Minibinder substitutions against a LytR/AlgR family response regulator

The target is a LytR/AlgR family response regulator transcription factor from Spirosoma.

Target sequence: MNAPLPPLSKLIKIPGIASPVQSETISHFEGFGNYSRLFFLGKSAPVVVSQTLKLFELQLPNFLRVSKSHLVNPQHIISLDNLKGRSNQLTLSNEVFVPVSRRRIDGIRTQLSVQGVH

Starting binder: QLYLLVEVKGLTKEEYNDPEYVEKKLKEKFKKHNKELKKHGLKIIEAKTPERIQEDGEYYANFEFLVIPISELQ

Here is the predicted structure of the unmutated complex.
Amino acid sequence: MNAPLPPLSKLIKIPGIASPVQSETISHFEGFGNYSRLFFLGKSAPVVVSQTLKLFELQLPNFLRVSKSHLVNPQHIISLDNLKGRSNQLTLSNEVFVPVSRRRIDGIRTQLSVQGVH
Amino acid sequence: QLYLLVEVKGLTKEEYNDPEYVEKKLKEKFKKHNKELKKHGLKIIEAKTPERIQEDGEYYANFEFLVIPISELQ
């Protein structure tokens, strides 16, 4: 019996942003060096913070670490495309494509099946 | 394409009440971030005036930097 998933949205505090942010407004994070880009729905420009993905992964256990450089809000995953043998990528609701690392693909596929994403 | 780099620094009461402290920290952060961002093809083009905030006995400063890819400067 698959119980309904808990709400994927929660209020989080992002360093340097004065007001707490609803996690549902976040599409994904992209890590680079000691920084992360936070991508918000409906905004063309990300916000950059001086924190790594590990911090946000701990705060947002429902978000999926799909690669070394990407942490994704599963609420905004439309599909996972298996390009047979090589590339696996997620399509997000804002038409962004995010690669899924080979190491993580099996866990990600399993998690998405539980949530009804194919 | 323009990014906003945001960073919060906790302050002691003495640091909060020292107007030169926050200005000094802004200059230090500007230099540090510009050096690190350059490794990723990015550069700060503007540092906004820091906002000093006192809330519930806590003191902090909000630092904001406008960042652009170096390729877009040419």

All structures and binding changes here are computer predictions, not laboratory measurements.

What happens with H to F at position 33, where the binder's second helix rests against target Y35 and hydrogen bonds to it? Predicted affinity falls, and the starting design remains the parent, the best design so far. The binder shifts and F33 finds no stable partner, perhaps because its ring cannot supply histidine's hydrogen bond.

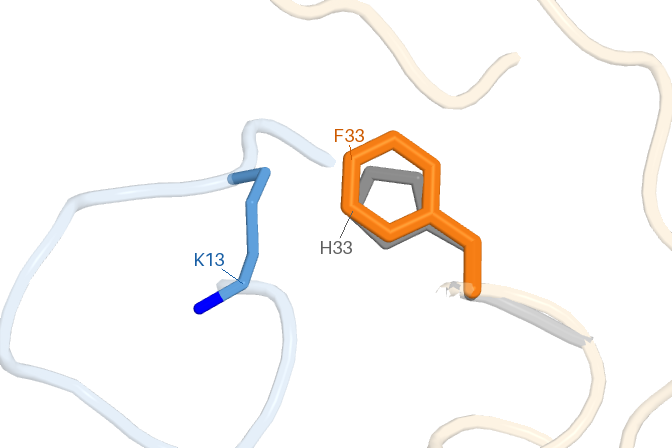
H to F at position 33 with target K13, the old binder overlaid on the new pose; old side chains are gray, new ones orange and target residues blue. Only one of the repeated predictions is pictured each time, with dashes for its possible hydrogen bonds; the text follows the consensus of the predictions, so the two can differ.

How about Y to F at position 3 with L to G at position 5? In the binder's first strand, Y3 touches target P46 and V48, and L5 touches target Y35, V48 and V49. The pair is computed to be strongly unfavorable and is dropped. No reliable pose emerges. Glycine removes a hydrophobic side chain and tends to destabilize strands, but the two effects cannot be separated.

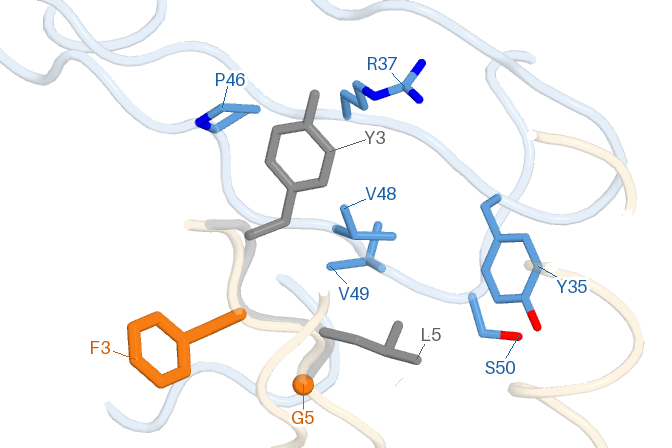
Y to F at position 3 and L to G at position 5, overlaid on the parent's pose, with target Y35, R37, P46 and V48 to S50.

What does L to F at position 5 do on that same patch? Predicted affinity rises, and this mutant becomes the parent. F5 keeps leucine's partners and reaches target S50, while binder E7 gains a hydrogen bond to S50 and binder L37 meets target F32. The larger ring probably fills the surface better.

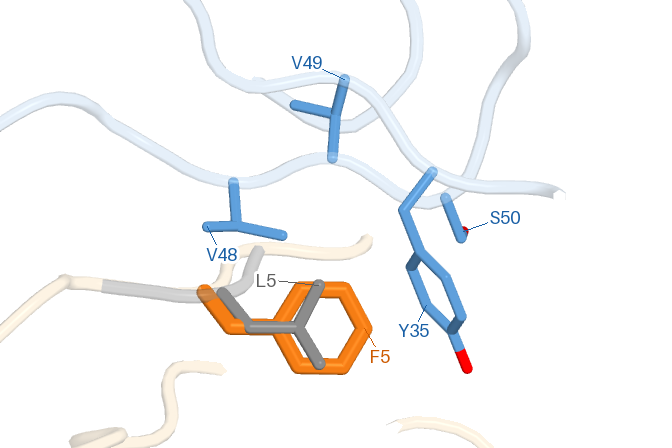
L to F at position 5, with target Y35, V48, V49 and S50.

What follows from H to T at position 40, a helix residue lying against target F32? It is predicted to diminish binding, so H40 stays. T40 still touches F32, but binder L37 loses that contact and binder Y3 leaves target R37. Short, branched threonine may cover the ring less well and suit the helix poorly.

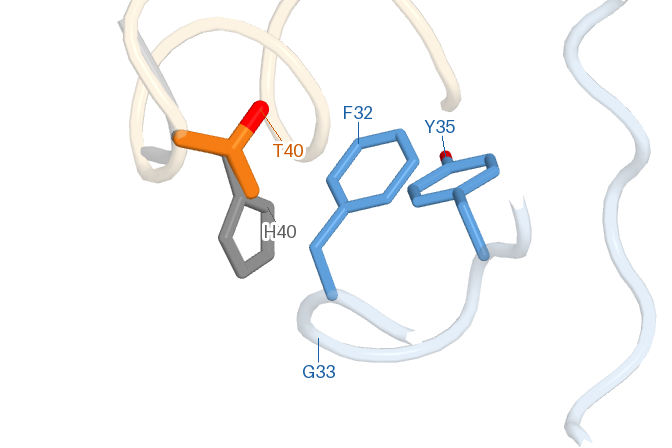
H to T at position 40, with target F32, G33 and Y35.

And L to F at position 4, whose backbone hydrogen bonds to target V48? Predicted affinity is about level, and the parent stands. F4 keeps that bond, adds a backbone bond to target P46 and touches target A45. The position seems to contribute mainly through its backbone.

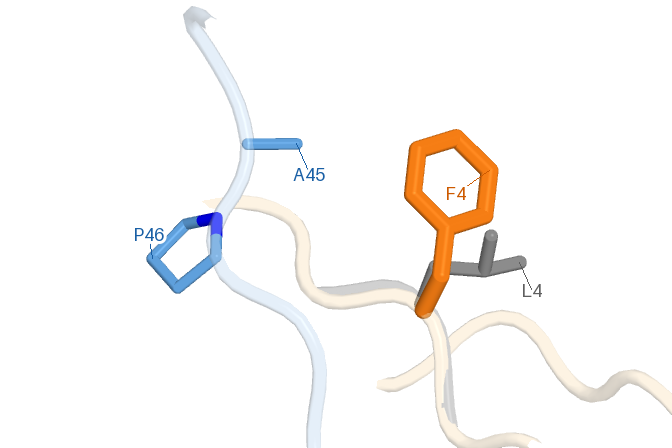
L to F at position 4, with target A45 and P46.

What about L to Y at position 42, where the binder's second strand meets target F32? The substitution is computed to be neutral and is not kept. Y42 holds F32 and hydrogen bonds to target R37, and binder H40 reaches target Y35, but binder Y3 loses R37. The gains and loss may cancel.

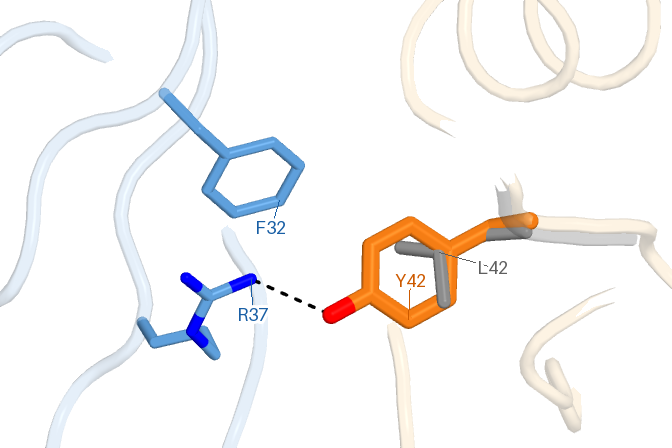
L to Y at position 42, with target F32 and R37.

Suppose we combine L to I at position 4 with F to V at position 5, altering the residue bonded to target V48 and the ring on target Y35 and V48 to S50? Predicted affinity falls, and both are discarded. The strand slides: I4 takes over Y35 and V48, while V5 moves to target P15 and G16 and bonds by its backbone to V48 and S50. Binder Y3 loses its contacts, and a new salt bridge from binder E55 to target K13 apparently cannot compensate.

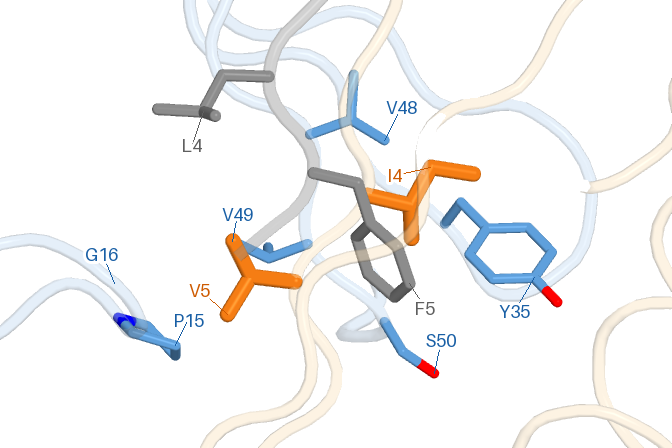
L to I at position 4 and F to V at position 5, with target P15, G16, Y35 and V48 to S50.

How does Y to L at position 3 fare with H to L at position 40? Y3 touches target R37, P46 and V48, and H40 touches target F32. Predicted affinity hardly moves, leaving the parent in place. L40 spreads over target F32, G33 and Y35. The strand slips, with L3 taking the backbone bond to V48 and binder L4 replacing F5 on Y35, so this seems a comparable alternative fit.

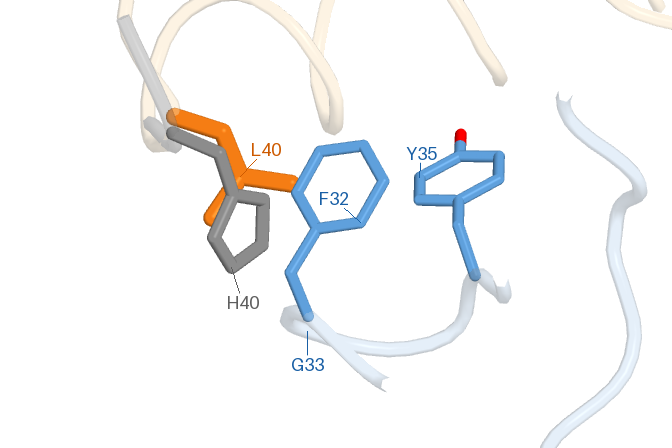
H to L at position 40, with target F32, G33 and Y35.

What if E to Q at position 7 accompanies H to F at position 33, changing the hydrogen bond partners of target S50 and Y35? This mutant is predicted to diminish binding sharply and is set aside. It has no dependable pose. F33 was already unfavorable in the starting design, but the share due to Q7 is unknown.

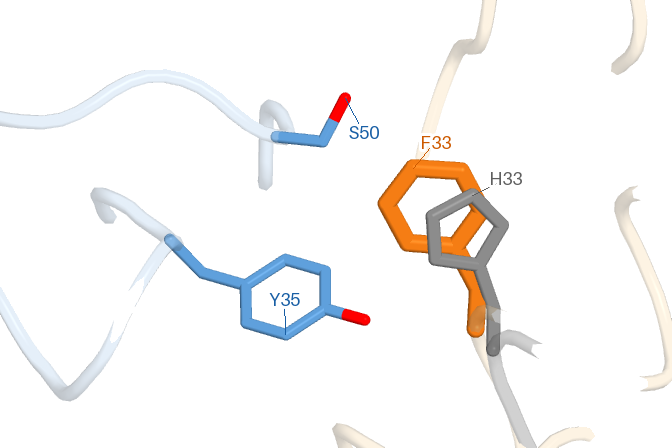
H to F at position 33, overlaid on the parent's pose, with target Y35 and S50.

What comes of L to S at position 42, against target F32? Predicted affinity falls steeply, and L42 is retained. S42 has no steady contact, and binder Y3 loses target R37 and V48. Since tyrosine is tolerated, the position probably needs enough nonpolar bulk to cover F32.

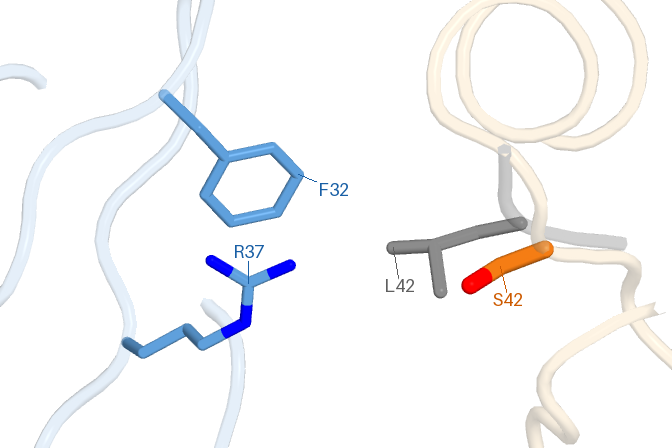
L to S at position 42, with target F32 and R37.

And V to S at position 8, where the first strand touches target G16? The substitution is computed to be favorable, giving a new parent. S8 has no lasting contact, and the strand shifts so that binder L2 lies on target P46 and V48, binder Y3 bonds to the V48 backbone, and binder L4 covers target Y35, V48 and V49. The contacts do not clearly explain the gain.

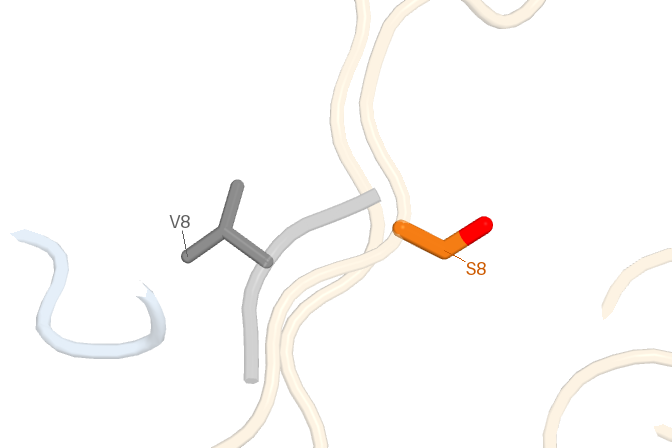
V to S at position 8, the old binder overlaid on the new pose, with no target residue near enough to draw.

What happens with L to K at position 4, now on that hydrophobic patch, and L to A at position 26, a helix residue with no steady target contact? Together they are predicted to boost binding, and both are carried forward. The strand moves back: K4 makes the backbone bond to target V48, binder F5 regains target Y35 and V48, and binder Y3 regains target P46. A26 stays off the interface. Charged lysine may discourage the slipped alignment, though neither substitution is tested alone.

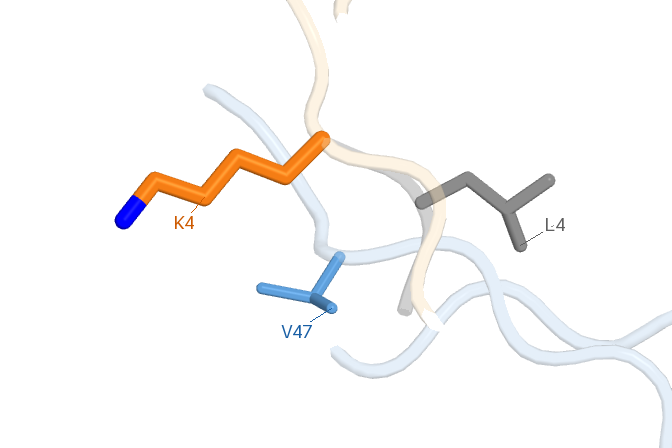
L to K at position 4, the old binder overlaid on the new pose, with target V47.

How about E to N at position 7, which hydrogen bonds to target S50, with Y to M at position 60, which only grazes target K13? Predicted affinity is essentially unchanged, and neither is adopted. N7 keeps the bond and M60 has no regular partner, suggesting that position 7 needs no negative charge.

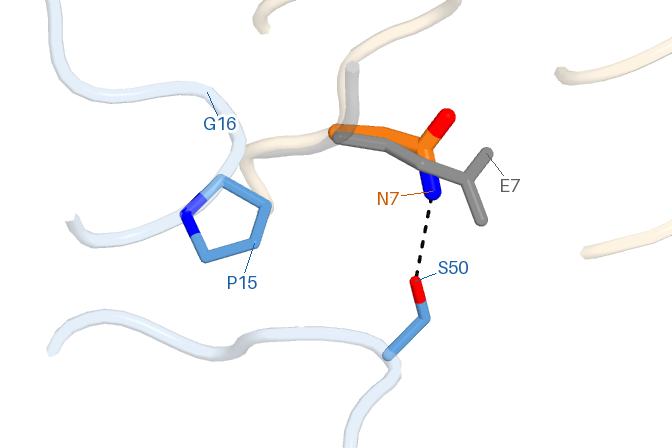
E to N at position 7, with target P15, G16 and S50.

What of E to K at position 7 with L to F at position 42, the partners of target S50 and F32? The combination is computed to be unfavorable, so the parent is unchanged. Yet K7 still bonds to S50, F42 touches both F32 and target R37, and binder Y3 gains a hydrogen bond to R37. These contacts leave the decline unexplained.

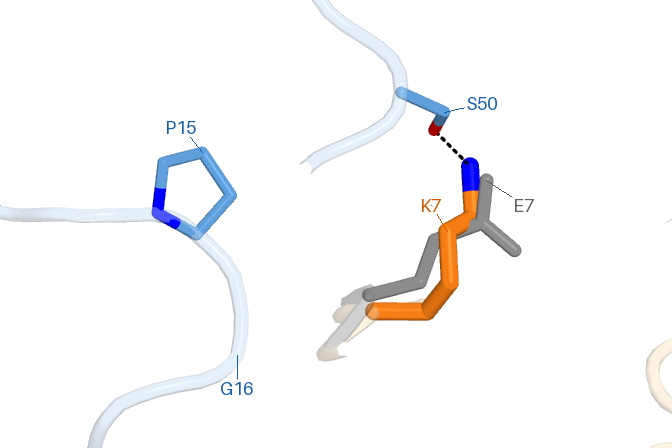
E to K at position 7, with target P15, G16 and S50.

What does L to E at position 37 do, where the binder's helix lies against target F32 and Y35? Predicted affinity falls a long way, and the mutant is dropped. The binder adopts a different pose, with E37 forming a salt bridge to target R109. A charge is probably too costly to bury against the two rings.

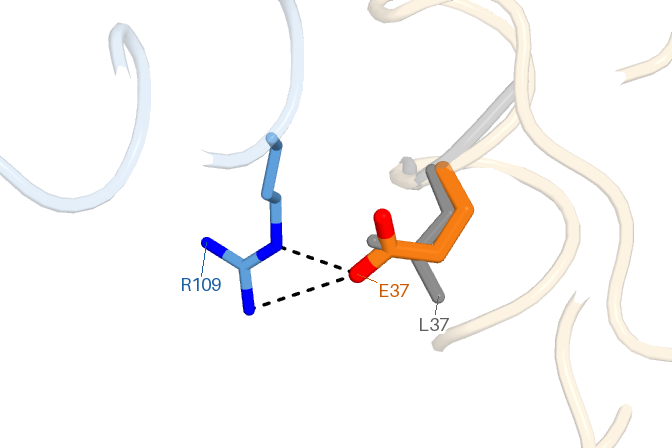
L to E at position 37, the old binder overlaid on the new pose, with target R109.

And L to Y at position 37, facing those same rings? It is predicted to diminish binding greatly, so leucine stays. Y37 touches target Y35 but loses F32, which suggests that shape matters here as well as nonpolar surface.

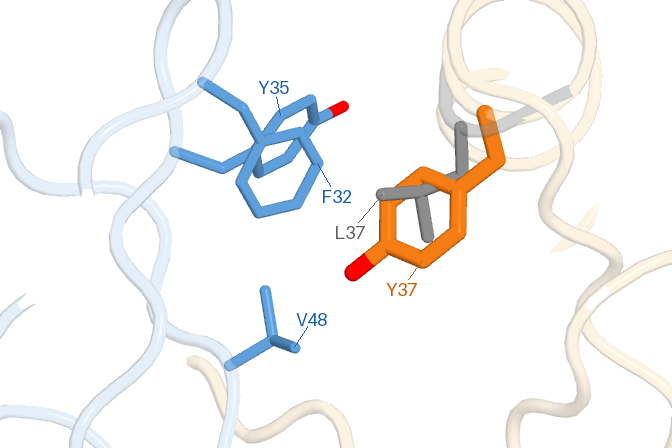
L to Y at position 37, with target F32, Y35 and V48.

What follows from F to W at position 5 with L to A at position 37? F5 covers target Y35 and V48 to S50, and L37 spans target F32 and Y35. The pair is computed to be highly unfavorable and is not kept. W5 retains Y35 and V48 and hydrogen bonds to S50, but loses V49, while A37 has no stable contact. Alanine may be too short to reach the rings, although tryptophan could also contribute.

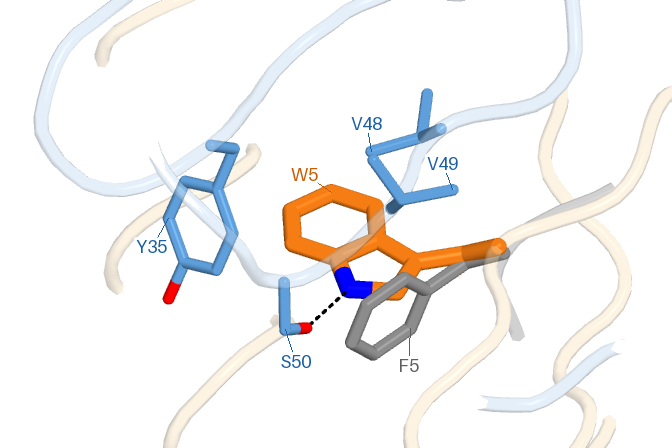
F to W at position 5, with target Y35, V48, V49 and S50.

The best design overall carries L to K at position 4, L to F at position 5, V to S at position 8 and L to A at position 26. Its interface is confidently modelled, and its predicted affinity is far above that of the start.

Final binder: QLYKFVESKGLTKEEYNDPEYVEKKAKEKFKKHNKELKKHGLKIIEAKTPERIQEDGEYYANFEFLVIPISELQ

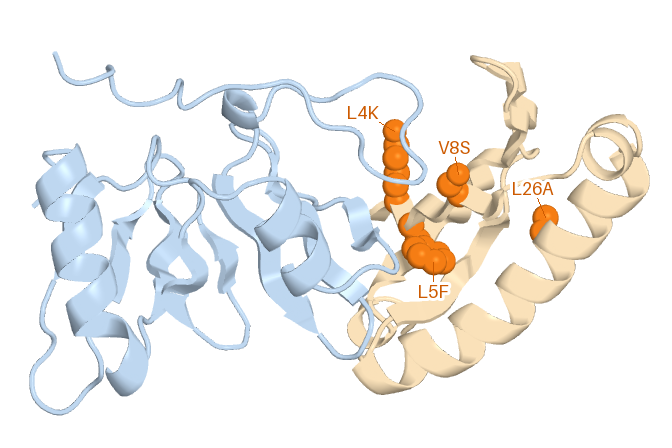
The final complex, with the target pale blue, the binder pale orange and side chains that differ from the start as orange spheres.

So what does this target want? The predictions favor a binder strand paired with the target's, through backbone bonds from positions 4 and 6 to target V48. They favor phenylalanine at position 5 over target Y35 and V48 to S50, and a hydrogen bonding side chain at position 7 for S50. Position 4 accepts lysine, and position 8 does well with serine, which touches target P15 in the final model.

Around the target's F32 and Y35 rings, the predictions favor histidine at binder position 33 for its hydrogen bond, leucine at 37, a side chain such as histidine or perhaps leucine at 40, and leucine or tyrosine at 42. They argue against phenylalanine at 33, glutamate or tyrosine at 37, threonine at 40 and serine at 42. Shrinking position 5 or 37 also looks risky, though that is seen only in double mutants. Extra contacts elsewhere do not reliably raise predicted affinity.